The starting design was an 88-residue helical minibinder that lay with its third and fourth helices against a TfoX N-terminal domain-containing protein from Microbacterium.

Target sequence: MTAEARAVFDDIAAEYMVLPGVDIGPMFGSEGLRIRRKVFAFMGYRSGLIAKLPEERVTALERTGRAERMTMRGRAMREWVFVAPDAVELWPDVVAEAYAFVDRITPR

Starting binder sequence: RRRRIRRYLRILRGALPVVRRLRRRGNRRRARRVLRAVIRNANGGELAALREQLEAVDEESEDEFTDSDIDDSILYIELAIDFLERQA

Here is the predicted structure of the unmutated complex.
């Protein structure tokens, strides 16, 4: 994990930590942003951002060539996108979209 | 410690294909039951994050438990397996 990528993620996370219901929790050697205990964004492999978005949004981002559908053990995830650090300029907007999506679908 | 990790890996590796199959068949109630069994067996500190995340999904009422919740649970189990394999 590069120091620059981690610093960008930490700056973004600090923005969300002031919102009601948002906290940070363990993600198996990393940390994840959560809204009402549901994870919406974390750092994963290749120092990339992993975030939960609607399936159609993951597909749309993938088509731009600037993001990838998250893959685990050879299986693609329907609602999880991966954004490499070389597209770090996308991270704030992707995290914002993920926050809104997970907040919307998480029962109160 | 190493024996616990192997035991946890057997539990998670065994549960994962069952949850996937039940998800494919649309059987949310039985998938949720298997996930609850994983929660009960994730009692070591090594799996505290997994337990928290699965519990957060399982807090929902029966009507609010979705396929997305199952898919997220599958992701969390896969992340936990990767983590434990690095410990073994």
């Amino acid at each position: 994990m590069t120091a620059e990528a981690r610093a960008v993620f930490d700056d973004i996370a600090a923005e969300y930590m002031v919102l009601p219901g948002v906290d940070i929790g363990p993600m198996f050697g990393s940390e994840g942003l959560r809204i009402r205990r549901k994870v919406f964004a974390f750092m994963g492999y290749r120092s990339g951002l992993i975030a939960k978005l609607p399936e159609e949004r993951v597909t749309a981002l993938e088509r731009t060539g600037r993001a990838e559908r998250m893959t685990m053990r050879g299986r693609a995830m329907r609602e999880w996108v991966f954004v490499a650090p070389d597209a770090v300029e996308l991270w704030p907007d992707v995290v914002a979209e993920a926050y809104a999506f997970v907040d919307r679908i998480t029962p109160r | 410690r190493r024996r616990r990790i192997r035991r946890y890996l057997r539990i998670l590796r065994g549960a994962l294909p069952v949850v996937r199959r039940l998800r494919r068949r649309g059987n949310r109630r039985r998938a949720r039951r298997v996930l609850r069994a994983v929660i009960r067996n994730a009692n070591g500190g090594e799996l505290a994050a997994l337990r928290e995340q699965l519990e957060a999904v399982d807090e929902e009422s029966e009507d609010e438990f979705t396929d997305s919740d199952i898919d997220d649970s599958i992701l969390y189990i896969e992340l936990a397996i990767d983590f434990l394999e690095r410990q073994a």

All structures and effects on binding described here were computed, and are best read as plausible estimates rather than measurements.

The binder's fourth helix set L75 and L79 against a hydrophobic patch formed by the target's F28, F42, M70, M72, M77 and W80. Binder residues A49, L50, A80 and F83 also gathered around the target's F28, which lay in a loop. The surrounding target surface was largely basic, and the binder met it with acidic side chains. E52 paired with target R34, E59 with target R37, E60 and D69 with target K38, D72 with target K52, and D82 and E85 with target R73.

The first trial made the swap L75F in the fourth helix, and the variant was predicted to bind more strongly than the starting design. The leucine had rested against the target's M70, M77 and W80. Phenylalanine kept those neighbours and also reached F42 and M72, although binder L79 gave up its own contact with target F42. The larger aromatic ring probably filled this methionine-rich pocket more completely. The swap was carried forward.

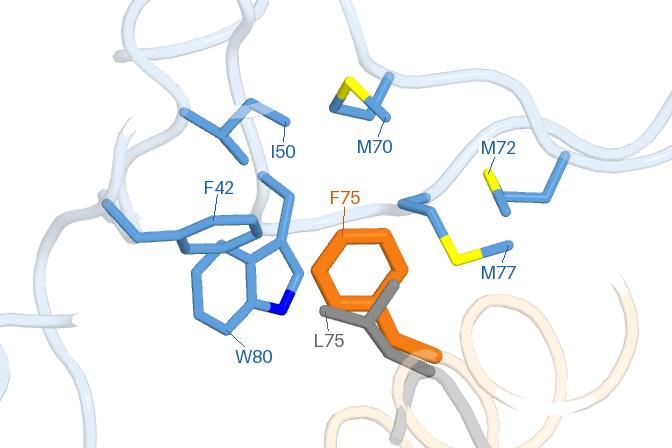
The L75F swap, with the old side chain in gray, the new one in orange, and target residues F42, I50, M70, M72, M77 and W80 in blue. In every panel, a dashed line is a polar contact in that particular model; the description keeps to bonds found in a majority of the models.

With E60I, in the loop after the binder's third helix, binding was expected to stay level with the best design so far. Isoleucine preserved the contact with target P107 but could not form the glutamate's salt bridge to target K38. New hydrogen bonds from binder Q53 to the target backbone may have offset that loss. E60 was retained.

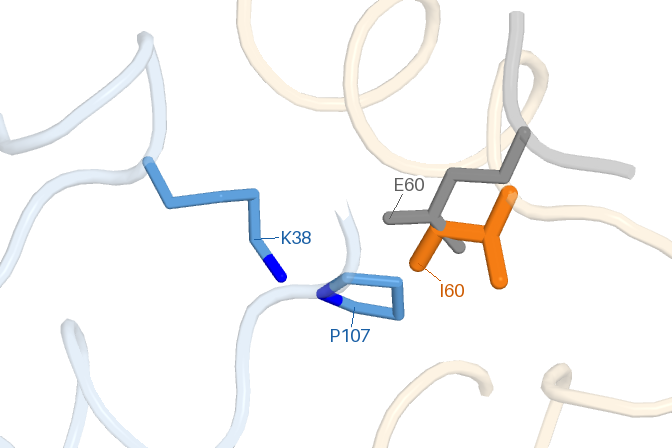
The E60I swap beside target residues K38 and P107.

The third trial changed the binder by A56D, and the predicted result was impaired binding. This third-helix alanine had sat against target R37. Aspartate formed a salt bridge with target K38 instead, while binder E59 lost its bridge to R37 and binder E60 and E64 came away from target P107. The new charge pair apparently cost more in neighbouring contacts than it supplied, and the swap was dropped.

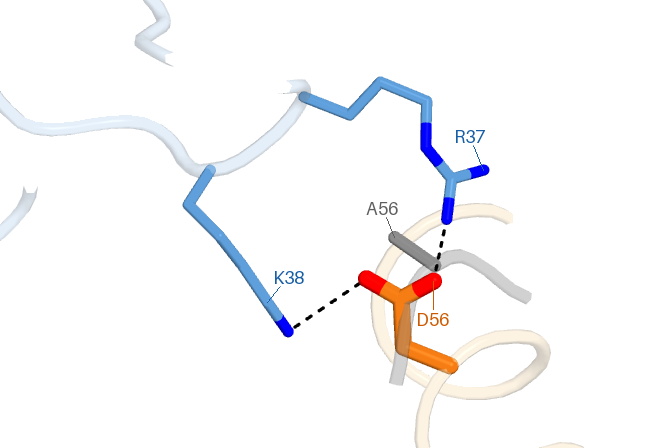
The A56D swap with target residues R37 and K38.

For E78D, in the fourth helix, the computed verdict was improved binding. In the best design so far, the glutamate touched target M72 and held target R73 through a backbone hydrogen bond and a salt bridge. Aspartate maintained all of this and added a salt bridge to target R75. Its shorter side chain may have placed the charge where both arginines of that loop could share it. D78 was carried forward alongside F75.

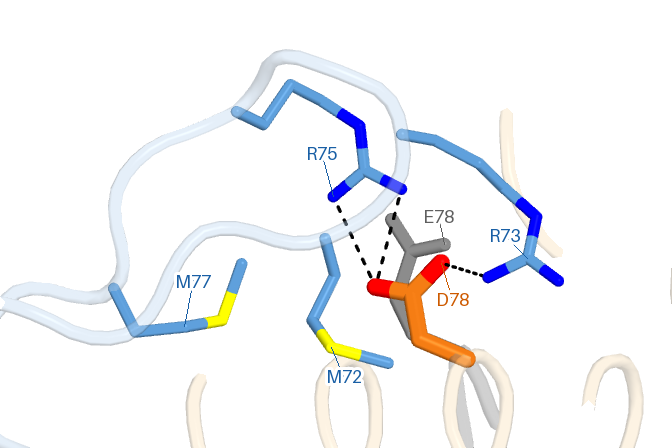
The E78D swap among target residues M72, R73, R75 and M77.

There was reason to expect that E85D, near the end of the same helix, made binding much weaker. The glutamate had formed a salt bridge with target R73, whereas aspartate found no lasting partner. Binder Y76 also lost contact with target M27 and F28. The charge was unchanged, so this position seemed to need the extra reach of glutamate, and E85 stayed.

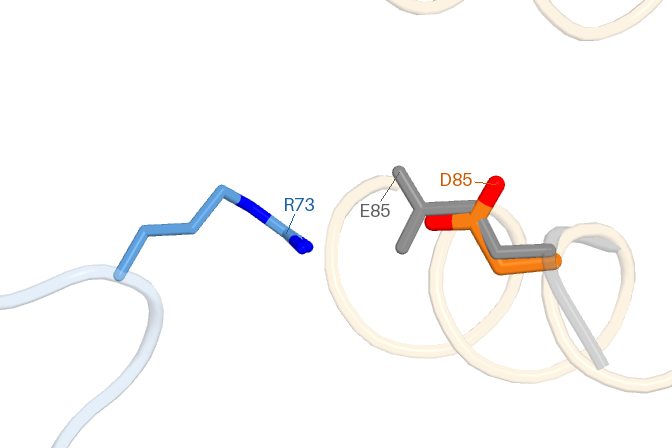
The E85D swap and target residue R73.

The R86Y variant of the sixth trial was predicted to bind on a par with the best design so far. The arginine had only grazed target F28, and tyrosine made no persistent contact at all. The position appeared to lie outside the working interface, and the swap was not kept.

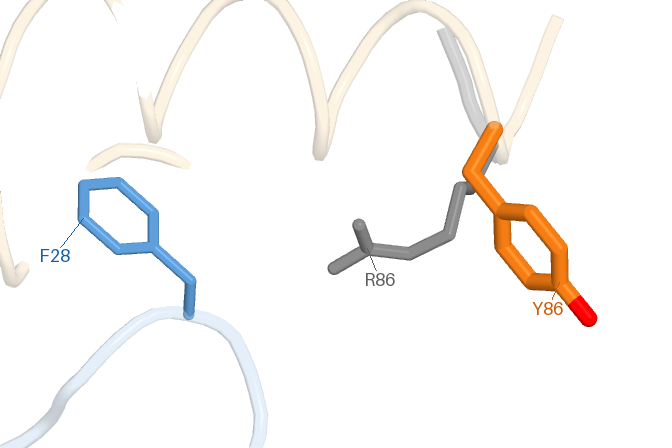
The R86Y swap and target residue F28.

Once R20D was introduced into the first helix, modelled binding remained about the same. The binder's arginine had lain against target R75, bringing like charges together, and aspartate turned that encounter into a salt bridge. The contacts did not explain why this apparently favourable exchange brought no gain. The design kept R20.

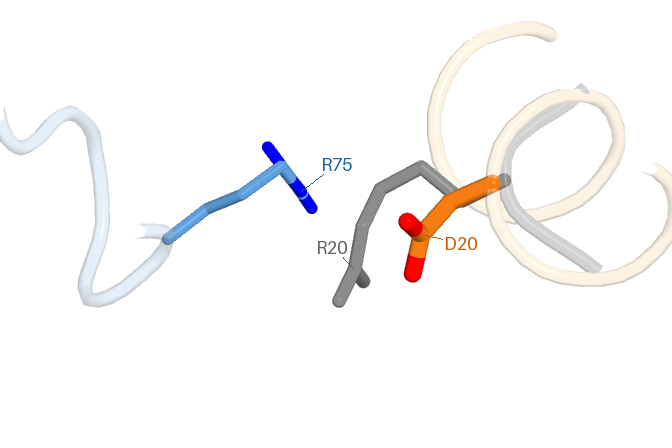
The R20D swap beside target residue R75.

In the eighth trial the binder received F75H, and a large loss of predicted binding followed. Phenylalanine by then lay against the target's F42, I50, M70, M72, M77 and W80, of which histidine retained only M77 and W80. Smaller and more polar, its ring probably left the pocket underfilled and was costly to remove from water. The swap was discarded.

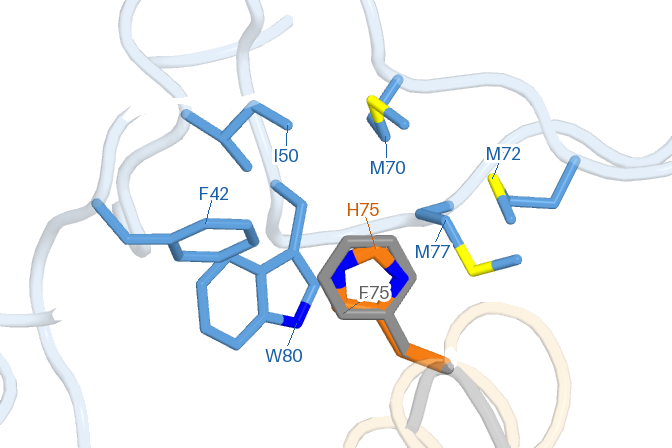
The F75H swap among target residues F42, I50, M70, M72, M77 and W80.

The prediction for Y76S, at the adjacent position, was that binding would be essentially unaffected. Tyrosine had covered target M27, F28 and V39, while serine merely brushed F28. Binder A49 and Q53 picked up contacts with target P26 and V39 respectively, which may have compensated. The tyrosine thus seemed dispensable despite its broad footprint, although it remained in the design.

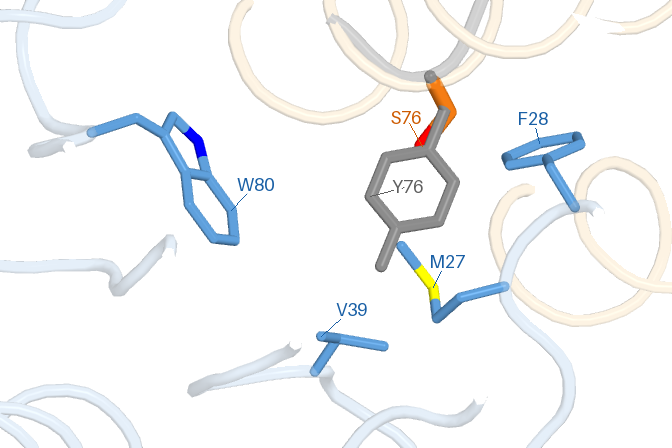
The Y76S swap with target residues M27, F28, V39 and W80.

The tenth trial, F75L, restored the original leucine and was expected to make binding weaker. The side chain still met target M70, M77 and W80 but no longer reached F42, I50 or M72. This mirrored the first trial and suggested that the pocket rewarded size and shape as well as hydrophobicity. Phenylalanine was retained.

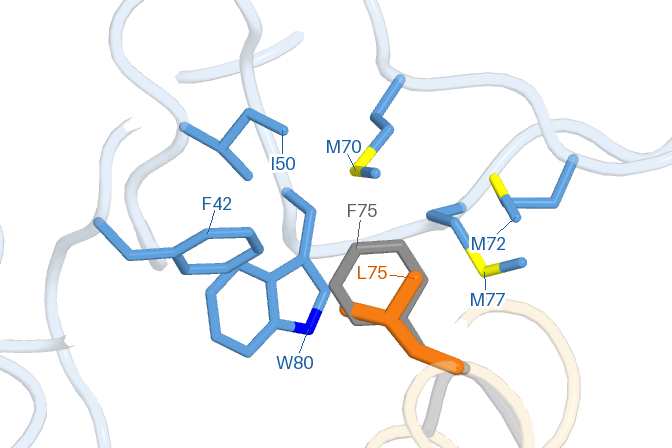
The F75L swap among target residues F42, I50, M70, M72, M77 and W80.

The L79W variant, altered one helical turn further along, was predicted to bind far more weakly than the best design so far. Leucine had touched target F28 and M72. Tryptophan extended to the target's M27, F42, G44, Y45 and I50 as well, and formed a hydrogen bond to the backbone of F28. The added contacts did not account for the decline, though so bulky a ring may have crowded the patch beside binder F75. L79 stayed.

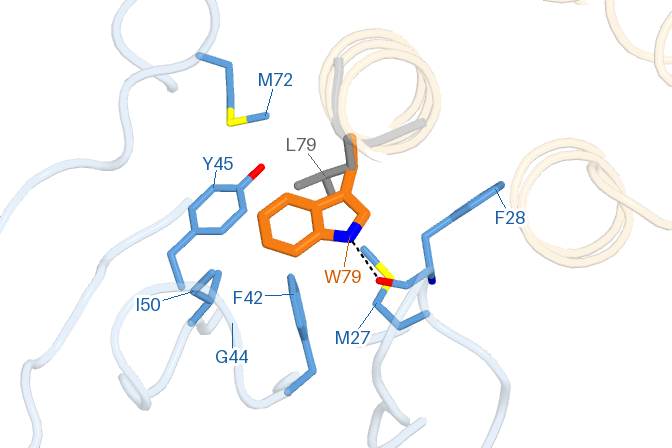
The L79W swap with target residues M27, F28, F42, G44, Y45, I50 and M72.

With D72L, earlier in the fourth helix, binding was expected to decrease. The aspartate had formed a salt bridge with target K52 and a hydrogen bond with target W80, despite lying near the target's acidic E79. Leucine leaned on target K38 and W80 but could make neither polar interaction, and binder E60 lost its bridge to K38. Those losses presumably outweighed any relief from repulsion, and the swap was set aside.

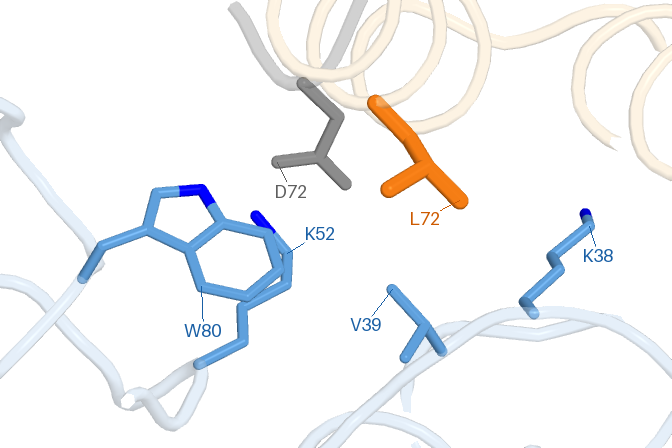
The D72L swap with target residues K38, V39, K52 and W80.

The thirteenth trial altered the first helix by R20K, with no net effect on computed binding. Lysine, like arginine, rested against target R75 and carried a positive charge. Elsewhere, binder D78 lost its salt bridge to that residue, while binder Q53 gained hydrogen bonds to the target backbone. Together with R20D, this suggested that charge at position 20 mattered little. The arginine was left in place.

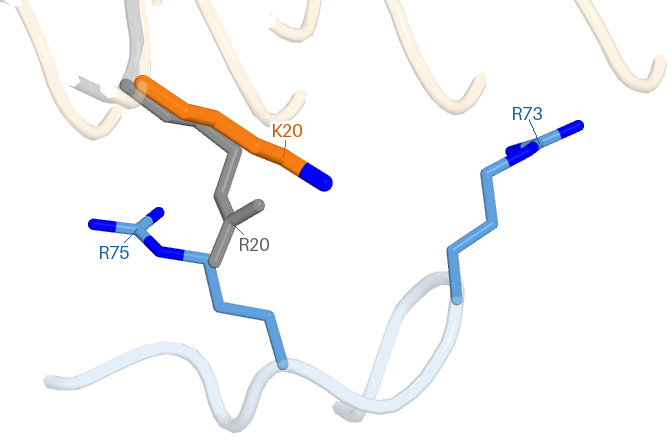
The R20K swap with target residues R73 and R75.

For F83Y, late in the fourth helix, the outcome was practically unchanged predicted binding. Either ring lay against target F28, and the added hydroxyl found no partner on the target. The aromatic contact common to both seemed sufficient, and F83 was kept.

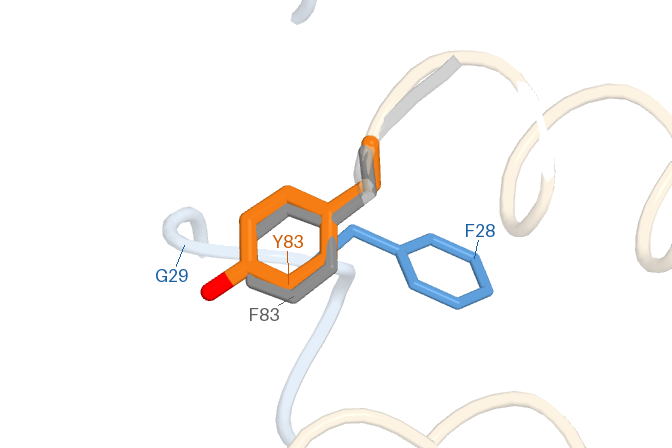
The F83Y swap beside target residues F28 and G29.

There was reason to expect that V57F, in the third helix, made binding neither stronger nor weaker. Valine at this stage only skimmed target K38, whereas phenylalanine settled against it. Extra hydrophobic contact with a flexible, charged side chain probably offered little, and the swap was not adopted.

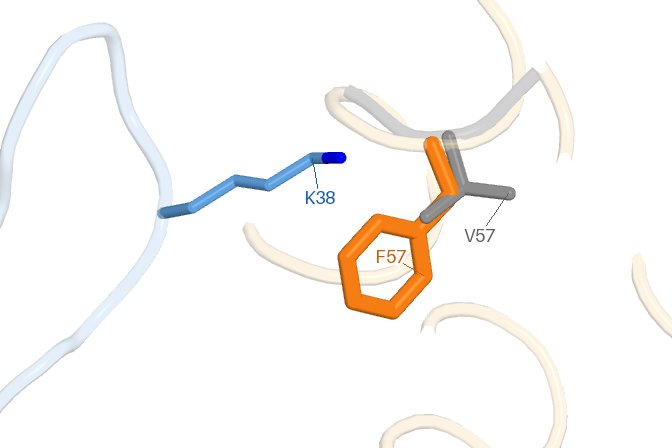
The V57F swap beside target residue K38.

The Q53H variant, also altered in the third helix, was predicted to bind more strongly than the best design so far. The glutamine in that design made only a glancing contact with target K38, and histidine did the same, so the contacts left the improvement unexplained. H53 was carried forward with F75 and D78.

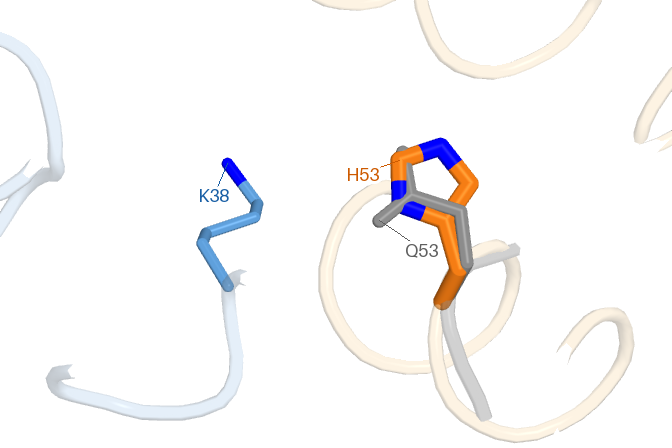
The Q53H swap and target residue K38.

Once E52D was made next door, binding was expected to hold steady. Aspartate preserved the salt bridge to target R34 but gave up the glutamate's contact with target P26. In contrast to binder position 85, the shorter acid could still reach its partner, which may explain the tolerance. E52 remained.

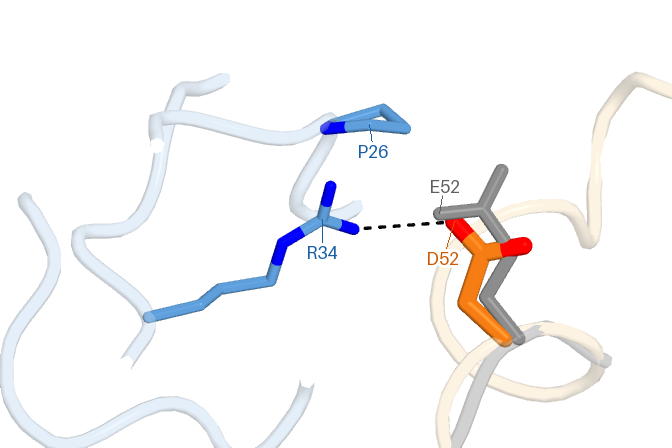
The E52D swap with target residues P26 and R34.

The eighteenth trial changed the binder by D78N, and no appreciable change in modelled binding followed. Asparagine kept the contact with target M72 and the backbone hydrogen bond to target R73, while a further hydrogen bond to R73 replaced the salt bridges to R73 and R75. Since a neutral residue did about as well, the earlier gain from E78D may have owed more to a short polar side chain than to the added charge pair. D78 was retained.

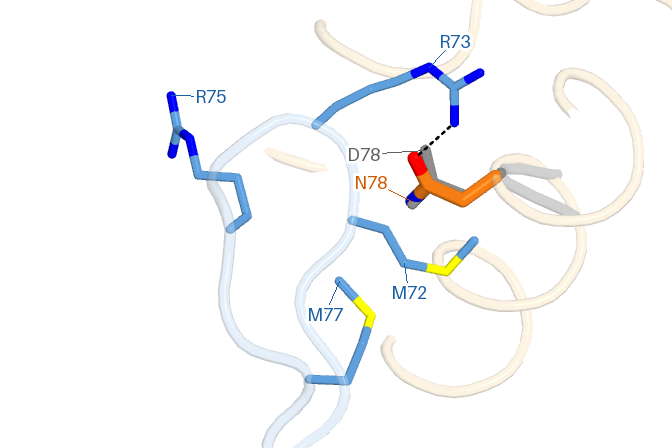
The D78N swap among target residues M72, R73, R75 and M77.

For E55D, in the third helix, the computed verdict was that binding was largely unaffected. Both acids made only marginal contact with target R37, so shortening the side chain probably had little to disturb. The swap was not taken up.

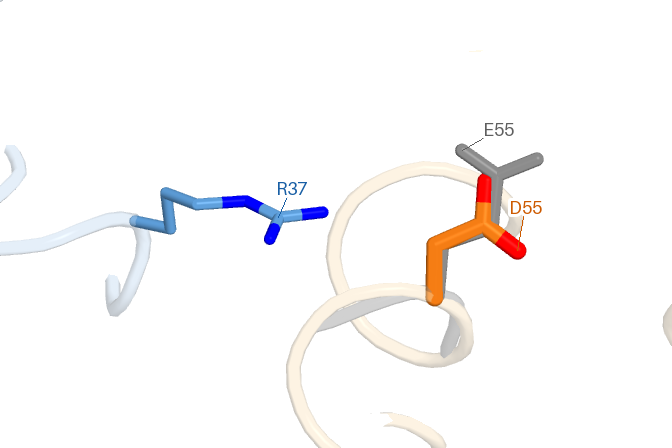
The E55D swap and target residue R37.

The best design overall came from the sixteenth trial. It combined Q53H, L75F and E78D, and was predicted to bind far better than the starting design, with a confidently modelled interface.

Final binder sequence: RRRRIRRYLRILRGALPVVRRLRRRGNRRRARRVLRAVIRNANGGELAALREHLEAVDEESEDEFTDSDIDDSIFYIDLAIDFLERQA

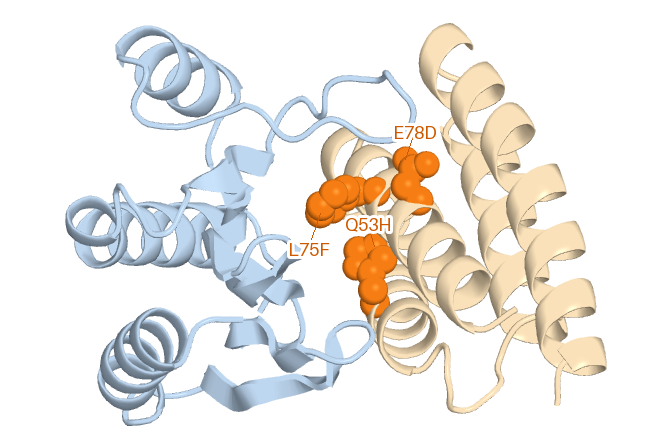
The whole final complex, with the target in pale blue, the binder in pale orange, and the side chains changed by Q53H, L75F and E78D as orange spheres.

Taken together, the predictions favoured a binder that filled the target's hydrophobic patch from its fourth helix and met the basic rim with polar side chains of suitable length. At binder position 75, facing the target's F42, I50, M70, M72, M77 and W80, phenylalanine was preferred to leucine and strongly preferred to histidine. At binder position 79, leucine fared far better than tryptophan. Along the rim, the predictions favoured aspartate at 72 for target K52 and W80, a short aspartate or asparagine at 78 against the target's R73 loop, and the longer glutamate at 85 to reach R73 itself. In the third helix they favoured alanine over aspartate at 56 and, for no evident structural reason, histidine at 53.

Binder positions 20, 52, 55, 57, 60, 76, 83 and 86 tolerated the swaps tried but gained nothing from them. The changes to avoid, according to the predictions, were a smaller or more polar residue at 75, excess bulk at 79, a hydrophobic replacement at 72, a shortened acid at 85 and an added acid at 56. A new salt bridge or a wider footprint did not by itself raise predicted binding, which seemed to depend more on how well each side chain fitted its site and preserved the contacts around it.